The target was 7-methyl-GTP pyrophosphatase from Planctomycetia: MDLILASTSPYRRELLSRLRLPFHCLPPGVDEDAMHRLGLPPAELAGRLAEAKADAIARHHPGAVVIGSDQLVAFDGRVLGKPGSPDRAVEQLLTLSGREHELITALAVRLGDRLIRHTEVARLRFRPLSRPELERYVAADLPIDCAGSYKLESLGIALFDRIDCPDHTAIVGLPLIALTTILRDLGVSVP

The starting design was an 89-residue minibinder: GSKGFLKKKLKKMSKEELKEMIRETLAEEGVENEKLADLMAELYLDYAKYGEDEVSNEEEFKEAFEDLAKEFLKEAKNSPIFGFFLLKR

In silico complex, binder last:
């Protein structure tokens, strides 16, 4: 029984390797931009993207366990995009300042006709932060390619006064607790 | 020709030969990162063993190789809250 990660994300690859199972990674080839344009609610979009990635690989690998995943930053019911510039990053962070947003990590695991899904929601609350503080942060970390305008595993941790998530691996990109449960249910020995 | 050219060509390459091709492709994209080249080589080797291969000749190989490299690079850059930074340890 082969285990395939339908992702080329180095973050997800490293996370999955912690389970000490043999696996391989394949690019899913899903047109994510097209799916973002459907205007779906964030959690539904993440779930459908994760499923689409798993399905894209699974149809060519019968009998394999295929893992798909996707992660979105959501605020006020909307998906946040990358700011693209330092000025836009400061404005996005000002919008988030002192408020809570969600990091939604969806997981889909396919084996033949079986599809098992899980969605993990992390709730992240920013400190009340002034424009000068956020300008200093953006200059230091340059988070212009990051949805939400922060790099959590860099200086961006200093922007938060609370992160509430049952499974911190979901924040990185793959919810290992739920994945372990799903793999065990499928007959995979972990540990 | 017969399909499977990409897999056959990748299987004939040493890891160091593959990494050199990857470095050249990354340089064309303005990227110089040895850790990323290491990770991409592992991903290409996975693809050589398990991936679908519709490639039939050398011209198609060059296109497929570059397309895969761009996808790998896109994913390495495309984290909603983690930047390219995590590839530097």
């Amino acid at each position: 029984m082969d285990l395939i990660l339908a992702s080329t994300s180095p973050y997800r690859r490293e996370l999955l390797s912690r389970l000490r199972l043999p696996f391989h990674c394949l690019p899913p080839g899903v047109d994510e931009d097209a799916m973002h344009r459907l205007g779906l609610p964030p959690a539904e979009l993440a779930g459908r993207l994760a499923e689409a990635k798993a399905d894209a690989i699974a149809r060519h690998h019968p009998g394999a366990v295929v893992i798909g995943s996707d992660q979105l930053v959501a605020f006020d019911g909307r998906v946040l995009g990358k700011p693209g510039s330092p000025d836009r990053a400061v404005e996005q962070l000002l919008t988030l300042s002192g408020r809570e947003h969600e990091l939604i990590t969806a997981l889909a695991v396919r084996l033949g006709d079986r599809l098992i899904r899980h969605t993990e929601v992390a709730r992240l609350r920013f400190r009340p932060l002034s424009r000068p503080e956020l300008e200093r942060y953006v200059a230091a970390d340059l988070p212009i390619d990051c949805a939400g305008s922060y790099k959590l595993e860099s200086l961006g941790i200093a922007l938060f006064d609370r992160i509430d998530c049952p499974d911190h691996t979901a924040i990185v990109g793959l919810p290992l607790i739920a994945l372990t449960t799903i793999l065990r249910d499928l007959g995979v020995s972990v540990p | 020709g017969s399909k499977g050219f990409l897999k056959k060509k990748l299987k004939k390459m040493s890891k160091e030969e593959l990494k050199e091709m990857i470095r050249e492709t990354l340089a064309e994209e303005g990227v110089e990162n040895e850790k990323l080249a290491d990770l991409m080589a592992e991903l290409y080797l996975d693809y050589a063993k398990y991936g679908e291969d519709e490639v039939s000749n050398e011209e198609e190989f060059k296109e497929a190789f570059e397309d895969l490299a761009k996808e790998f690079l896109k994913e390495a850059k495309n984290s909603p809250i983690f930047g390219f930074f995590l590839l530097k340890r």

The site ran from the target's His24–Pro27 stretch, across Thr8, Pro10 and Tyr11, to a largely hydrophobic patch around Leu103, Tyr150, Leu152 and Ile171. The binder met it with helices 3 and 4 and a C-terminal loop. All structures and binding outcomes here were computed, not measured.

## Mutant 1: F82V/L87M

The loop substitutions F82V/L87M left predicted binding about the same, so the starting design remained the current lead. Phe82 had touched target Tyr11, Glu153, Ile171 and Val172, whereas the smaller valine reached only Tyr11. Position 87 traded target Pro10 for Tyr11. New helix contacts with target Pro10 may have offset the losses.

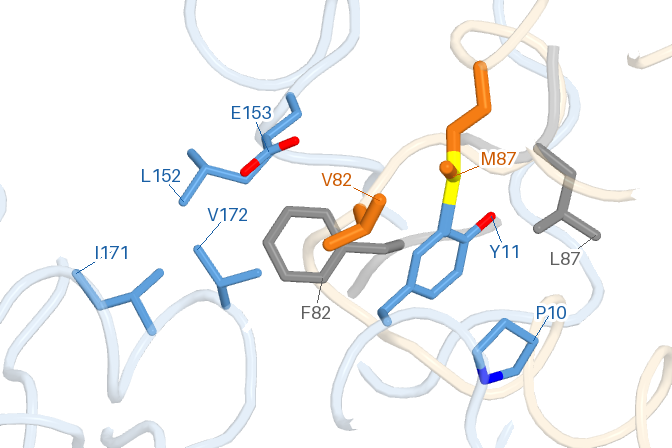
F82V/L87M near target Pro10, Tyr11 and Ile171, with old side chains gray, new ones orange and target residues blue. The close-ups each come from a single predicted structure, whose polar contacts are dashed; the text goes by what most predictions agree on, which may be fewer bonds.

## Mutant 2: Y50P/I81F

Predicted affinity fell sharply with Y50P/I81F. Tyr50, in helix 3, had rested against target His24 and Leu26, while Ile81 had held the loop on the hydrophobic patch. The mutant could not be placed reliably, but proline probably sacrificed the aromatic packing and strained the helix.

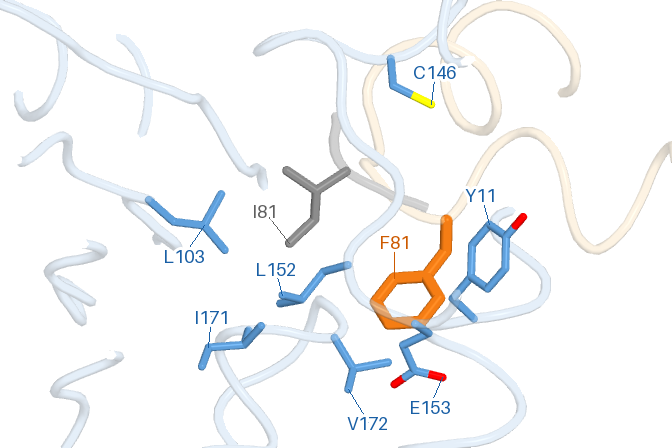
I81F laid onto the earlier design's pose, near target Leu103, Leu152 and Ile171.

## Mutant 3: E75K/L87F

E75K/L87F ranked lower than the lead. In helix 4, Lys75 turned a repulsion with target Glu32 into a salt bridge, but approached target Lys53. Phe87 lost leucine's contact with target Pro10. The binder also shifted and lost hydrogen bonds to target Cys25 and Tyr11, which may have outweighed the new charge pair.

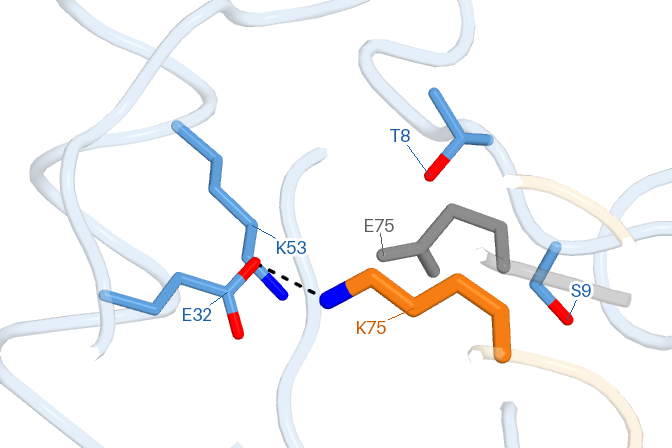
E75K beside target Thr8, Ser9, Glu32 and Lys53.

## Mutant 4: Y50H/E75L

Y50H/E75L was predicted to impair binding severely. Histidine offered a smaller, more polar ring where Tyr50 had met target His24 and Leu26, and leucine put a hydrocarbon where Glu75 had met polar target Thr8. Either could have hurt, and no dependable pose emerged to distinguish them.

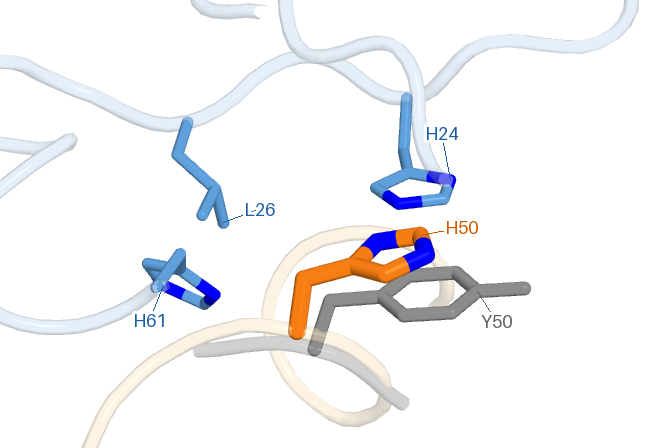
Y50H overlaid on the earlier pose, with target His24, Leu26 and His61.

## Mutant 5: L43A/E75K/P80L/L86F

Predicted binding was weaker for L43A/E75K/P80L/L86F. Alanine removed most of the helix 3 side chain that had lain against target Arg13 and Cys25. The charge at 75 reversed, and the loop gained bulk where Pro80 had met target Gln71 and Val73 and Leu86 had met target Tyr11. The new contacts were too uncertain to suggest a cause.

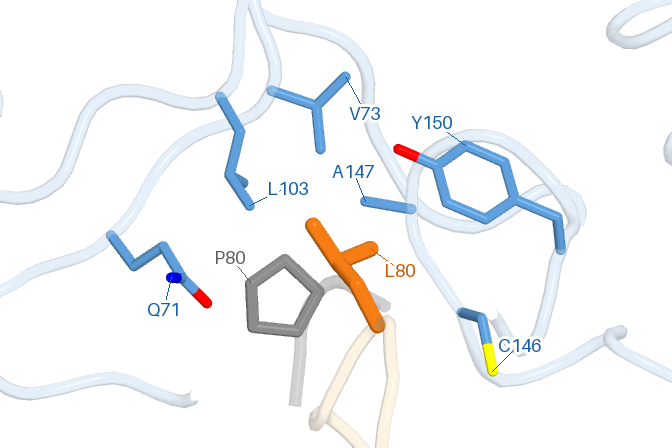
P80L near target Gln71, Val73 and Tyr150.

## Mutant 6: P80I/I81P

Swapping two loop neighbors, P80I/I81P, lowered predicted affinity. Ile81 had formed a backbone hydrogen bond with target Leu152. Proline lacks an amide hydrogen and restricts the backbone, so moving it may have disrupted that pairing, although the mutant's placement was unresolved.

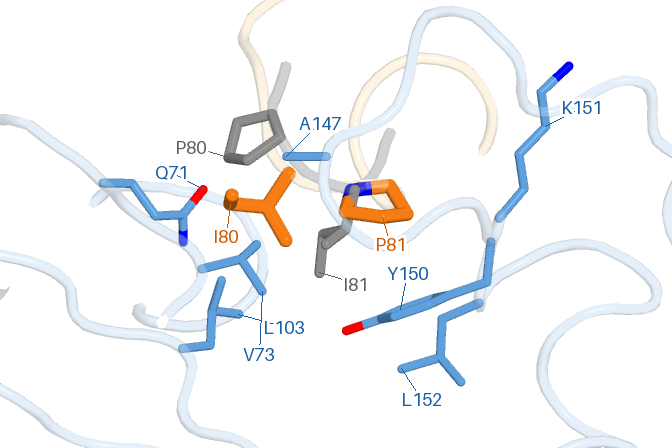
P80I/I81P among target Gln71, Val73, Tyr150 and Leu152.

## Mutant 7: A76G/I81L

A76G/I81L ranked far lower. Ala76, in helix 4, had touched target Pro10 and hydrogen-bonded through its backbone to target Tyr11. Glycine may have loosened the helix, or leucine's different branching may have fitted the hydrophobic patch poorly. There was no trustworthy pose to check either idea.

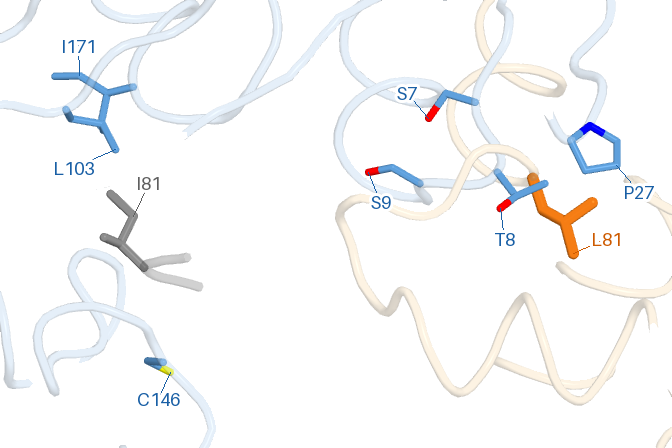
I81L laid onto the earlier pose, with target Leu103, Cys146 and Ile171.

## Mutant 8: L39V/F72I

Predicted affinity rose with L39V/F72I, which became the current lead. Val39, in helix 3, kept target Pro10 and added Glu14; Ile72, in helix 4, kept target Thr8 and added Pro10. Binder Leu36 and Leu68 reached target Pro10 and Pro27, respectively, and Glu75 formed a salt bridge with target Arg12. Smaller hydrophobic side chains may have let the helices settle more snugly, although binder Ile81 lost some packing and its backbone hydrogen bond.

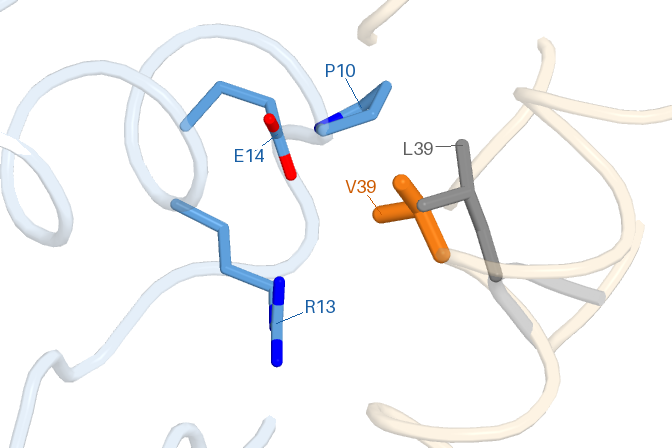
L39V beside target Pro10, Arg13 and Glu14.

## Mutant 9: Y47N/E75A

Y47N/E75A made predicted binding much weaker. Asn47, in helix 3, still touched target Pro27, but without an aromatic face to lay against the proline ring. Ala75 kept target Ser9 while losing Thr8 and the Arg12 salt bridge. Relieving the repulsion with target Glu32 apparently did not compensate.

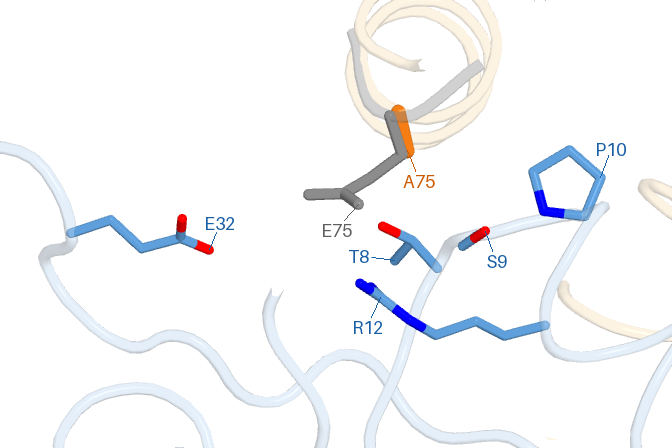
E75A near target Thr8, Ser9, Arg12 and Glu32.

## Mutant 10: L43F/F82W

L43F/F82W was predicted to improve binding, and both substitutions joined the lead. Phe43 retained target Arg13 and Cys25 and extended to Thr8, Ser9 and Pro10, suggesting that its broad ring bridged the two stretches better. Nearby, binder Asp46 gained a salt bridge with target Arg13. Position 82, which by then had rested on target Lys151, instead made a backbone hydrogen bond to target Tyr11. Either substitution could have supplied the gain.

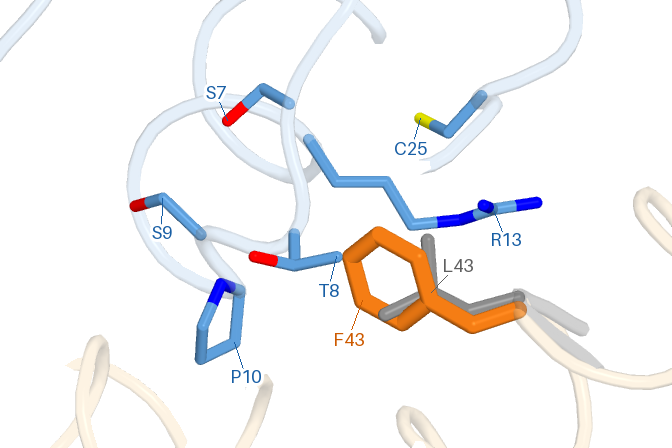
L43F among target Thr8, Pro10, Arg13 and Cys25.

## Mutant 11: I81F/F84Y

I81F/F84Y ranked about level with the lead and was not kept. Ile81 had only grazed target Glu153 in this lead, whereas Phe81 spread across target Tyr11, Leu152, Glu153, Ile171 and Val172. Further along the loop, Tyr84 added a hydrogen bond to target Glu14. The contacts did not explain the lack of benefit.

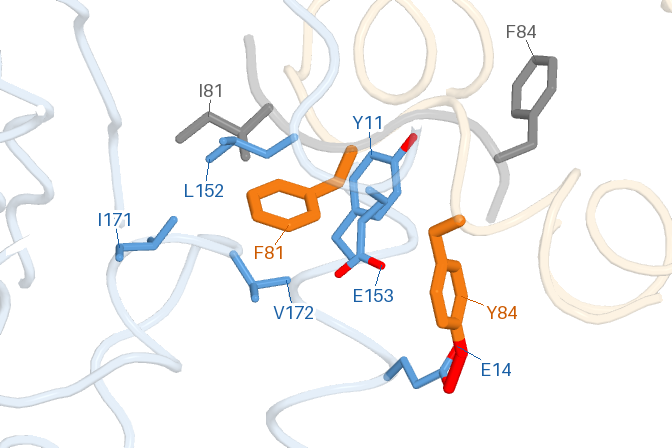
I81F/F84Y near target Tyr11, Glu14 and Ile171, with the old binder laid onto the new pose.

## Mutant 12: F43T/D46Y/I72E/E75T

Predicted affinity fell steeply with F43T/D46Y/I72E/E75T. The substitutions removed the ring at 43 and the acid paired with target Arg13, put a charge where Ile72 had met target Pro10, and shortened residue 75. No reliable pose resulted, but losing packing and charge pairing together was a plausible cause.

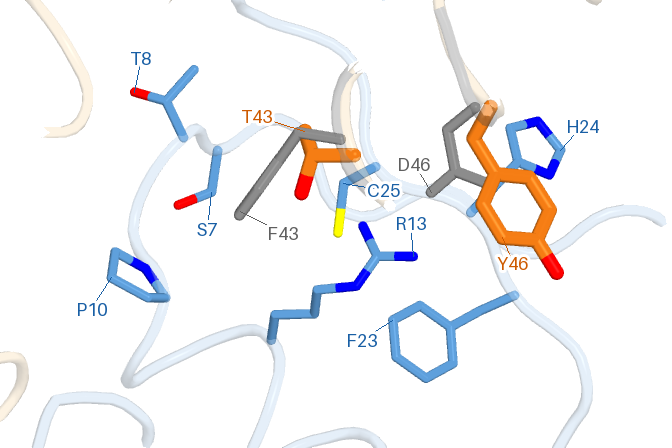
D46Y and F43T overlaid on the earlier pose, with target Arg13, His24 and Cys25.

## Mutant 13: F43Y/Y50E/E71D/I81F

F43Y/Y50E/E71D/I81F was predicted to impair binding. Tyr43 hydrogen-bonded to the backbone of target Ser7 but left Ser9, Pro10 and Arg13, and binder Asp46 lost its salt bridge. Glu50 gave up target Leu26 and sat near the like-charged target Asp2. These costs seemingly exceeded any help from Phe81's packing or a hydrogen bond between Asp71, in helix 4, and target Thr8.

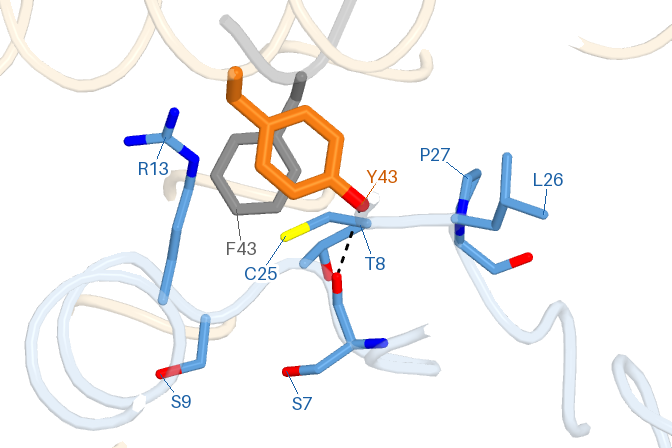
F43Y beside target Ser7, Thr8, Arg13 and Cys25.

## Mutant 14: F43L/Y50K/I81Y/L86I

F43L/Y50K/I81Y/L86I ranked lower. Lys50 paired with target Asp2, and both Tyr81 and Ile86 gained contacts around target Tyr11. Leu43, however, reached only target Arg13 and Cys25. That retreat fitted a preference for phenylalanine at 43, without isolating it.

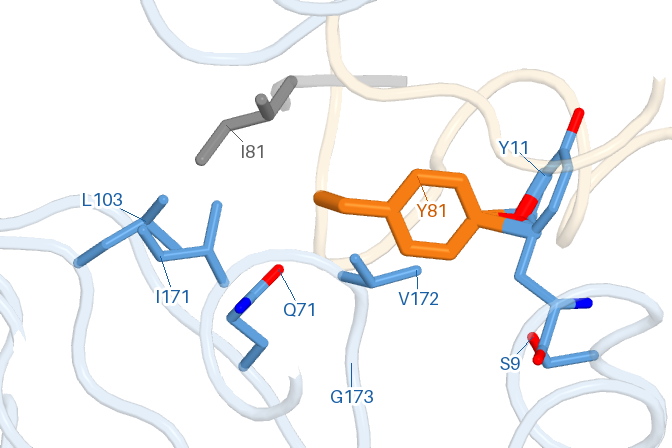
I81Y near target Tyr11, Ile171 and Val172.

## Mutant 15: Y44F/I81F

Predicted affinity was essentially unchanged by Y44F/I81F, and the lead stood. Position 44, in helix 3, made no lasting target contact with either side chain. Phe81 again covered target Tyr11, Ile171 and Val172, suggesting that a ring fitted here but offered little net advantage.

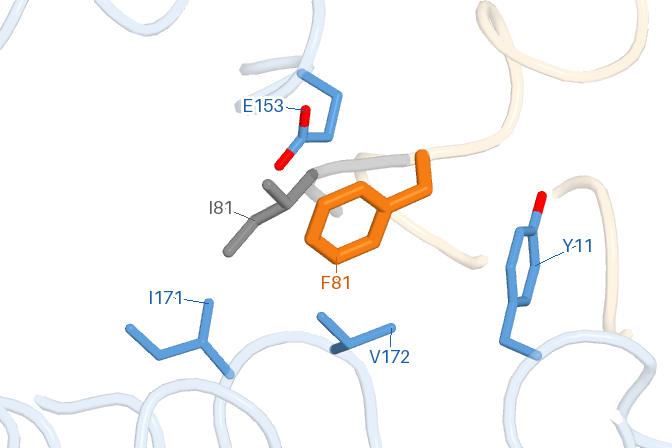
I81F with target Tyr11, Glu153, Ile171 and Val172, the old binder laid onto the new pose.

## Mutant 16: E75L/K77P

With E75L/K77P, predicted binding weakened. Leu75 lost target Thr8, and position 77 moved from target Asp145 to Tyr11. The binder shifted, and its Ala76 and Ser79 lost contacts with target Tyr11, perhaps because proline distorted the end of helix 4.

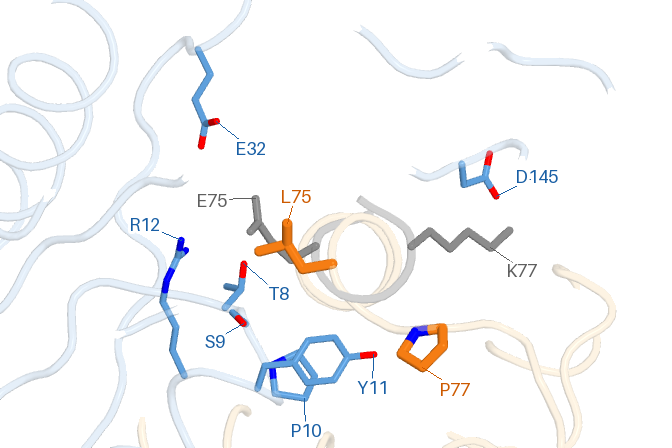
E75L/K77P near target Thr8, Tyr11 and Asp145.

## Mutant 17: N33S/F61Y/P80R/F84Y

N33S/F61Y/P80R/F84Y ranked higher and became the lead. Pro80 had merely brushed the target. Arg80 lay against target Leu103, Cys146 and Tyr150, hydrogen-bonded to target Gln71 and the Ala147 backbone, and paired its own backbone with that of target Leu152. A long hydrocarbon stem with a polar tip plausibly suited this mixed surface.

Ser33, in a loop, and Tyr61, in helix 4, made no steady target contact, and Tyr84 only grazed target Tyr11. Arg80 was thus the likeliest contributor, though it was never tested alone and the helices also gained hydrogen bonds to target His24 and Thr8.

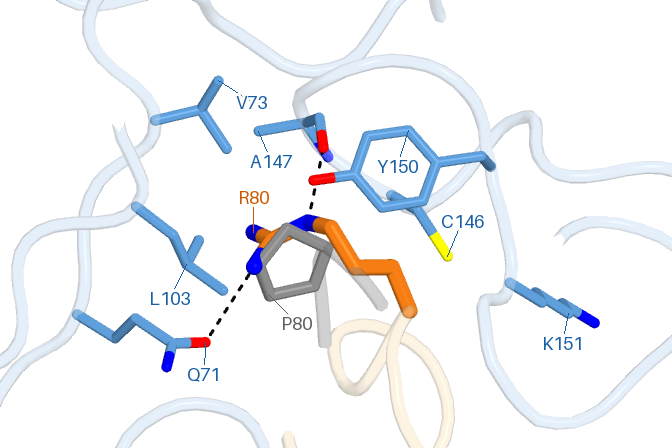
P80R among target Gln71, Leu103, Cys146, Ala147 and Tyr150.

## The design and its interface

Mutant 17 was the best overall, ranking far higher than the start, with a confidently predicted interface. It carried N33S/L39V/L43F/F61Y/F72I/P80R/F82W/F84Y.

Its sequence was: GSKGFLKKKLKKMSKEELKEMIRETLAEEGVESEKLADVMAEFYLDYAKYGEDEVSNEEEYKEAFEDLAKEILKEAKNSRIWGYFLLKR

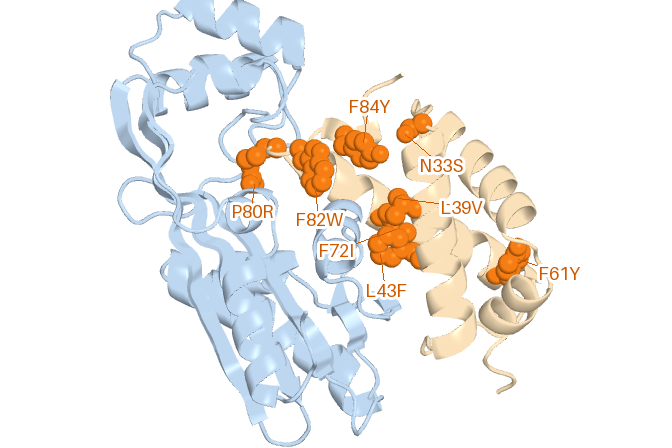
The final complex, with the target pale blue, the binder pale orange and side chains that differ from the start as orange spheres.

## What the predictions favored

Substitutions always came in groups, so preferences at single positions remained inferences. On the binder's helices, the predictions favored compact hydrophobic residues at 39 and 72 around target Pro10, phenylalanine at 43 spanning target Thr8 to Cys25, and an acid at 46 facing target Arg13. Tyrosines at 47 and 50 covered the target's His24–Pro27 stretch.

In the loop, they favored arginine at 80, combining packing with hydrogen bonds, and a hydrophobic residue at 81, where phenylalanine offered no evident gain over isoleucine. Binder Trp82 and Phe85 supplied aromatic packing against target Tyr11, though position 82 had also tolerated valine.

The predictions argued against new prolines at 50, 77 or 81, glycine at 76, and small or polar residues at 43. Every mutant that replaced binder Tyr50 or Glu75 also ranked lower, even when it gained a salt bridge, so both appeared worth keeping.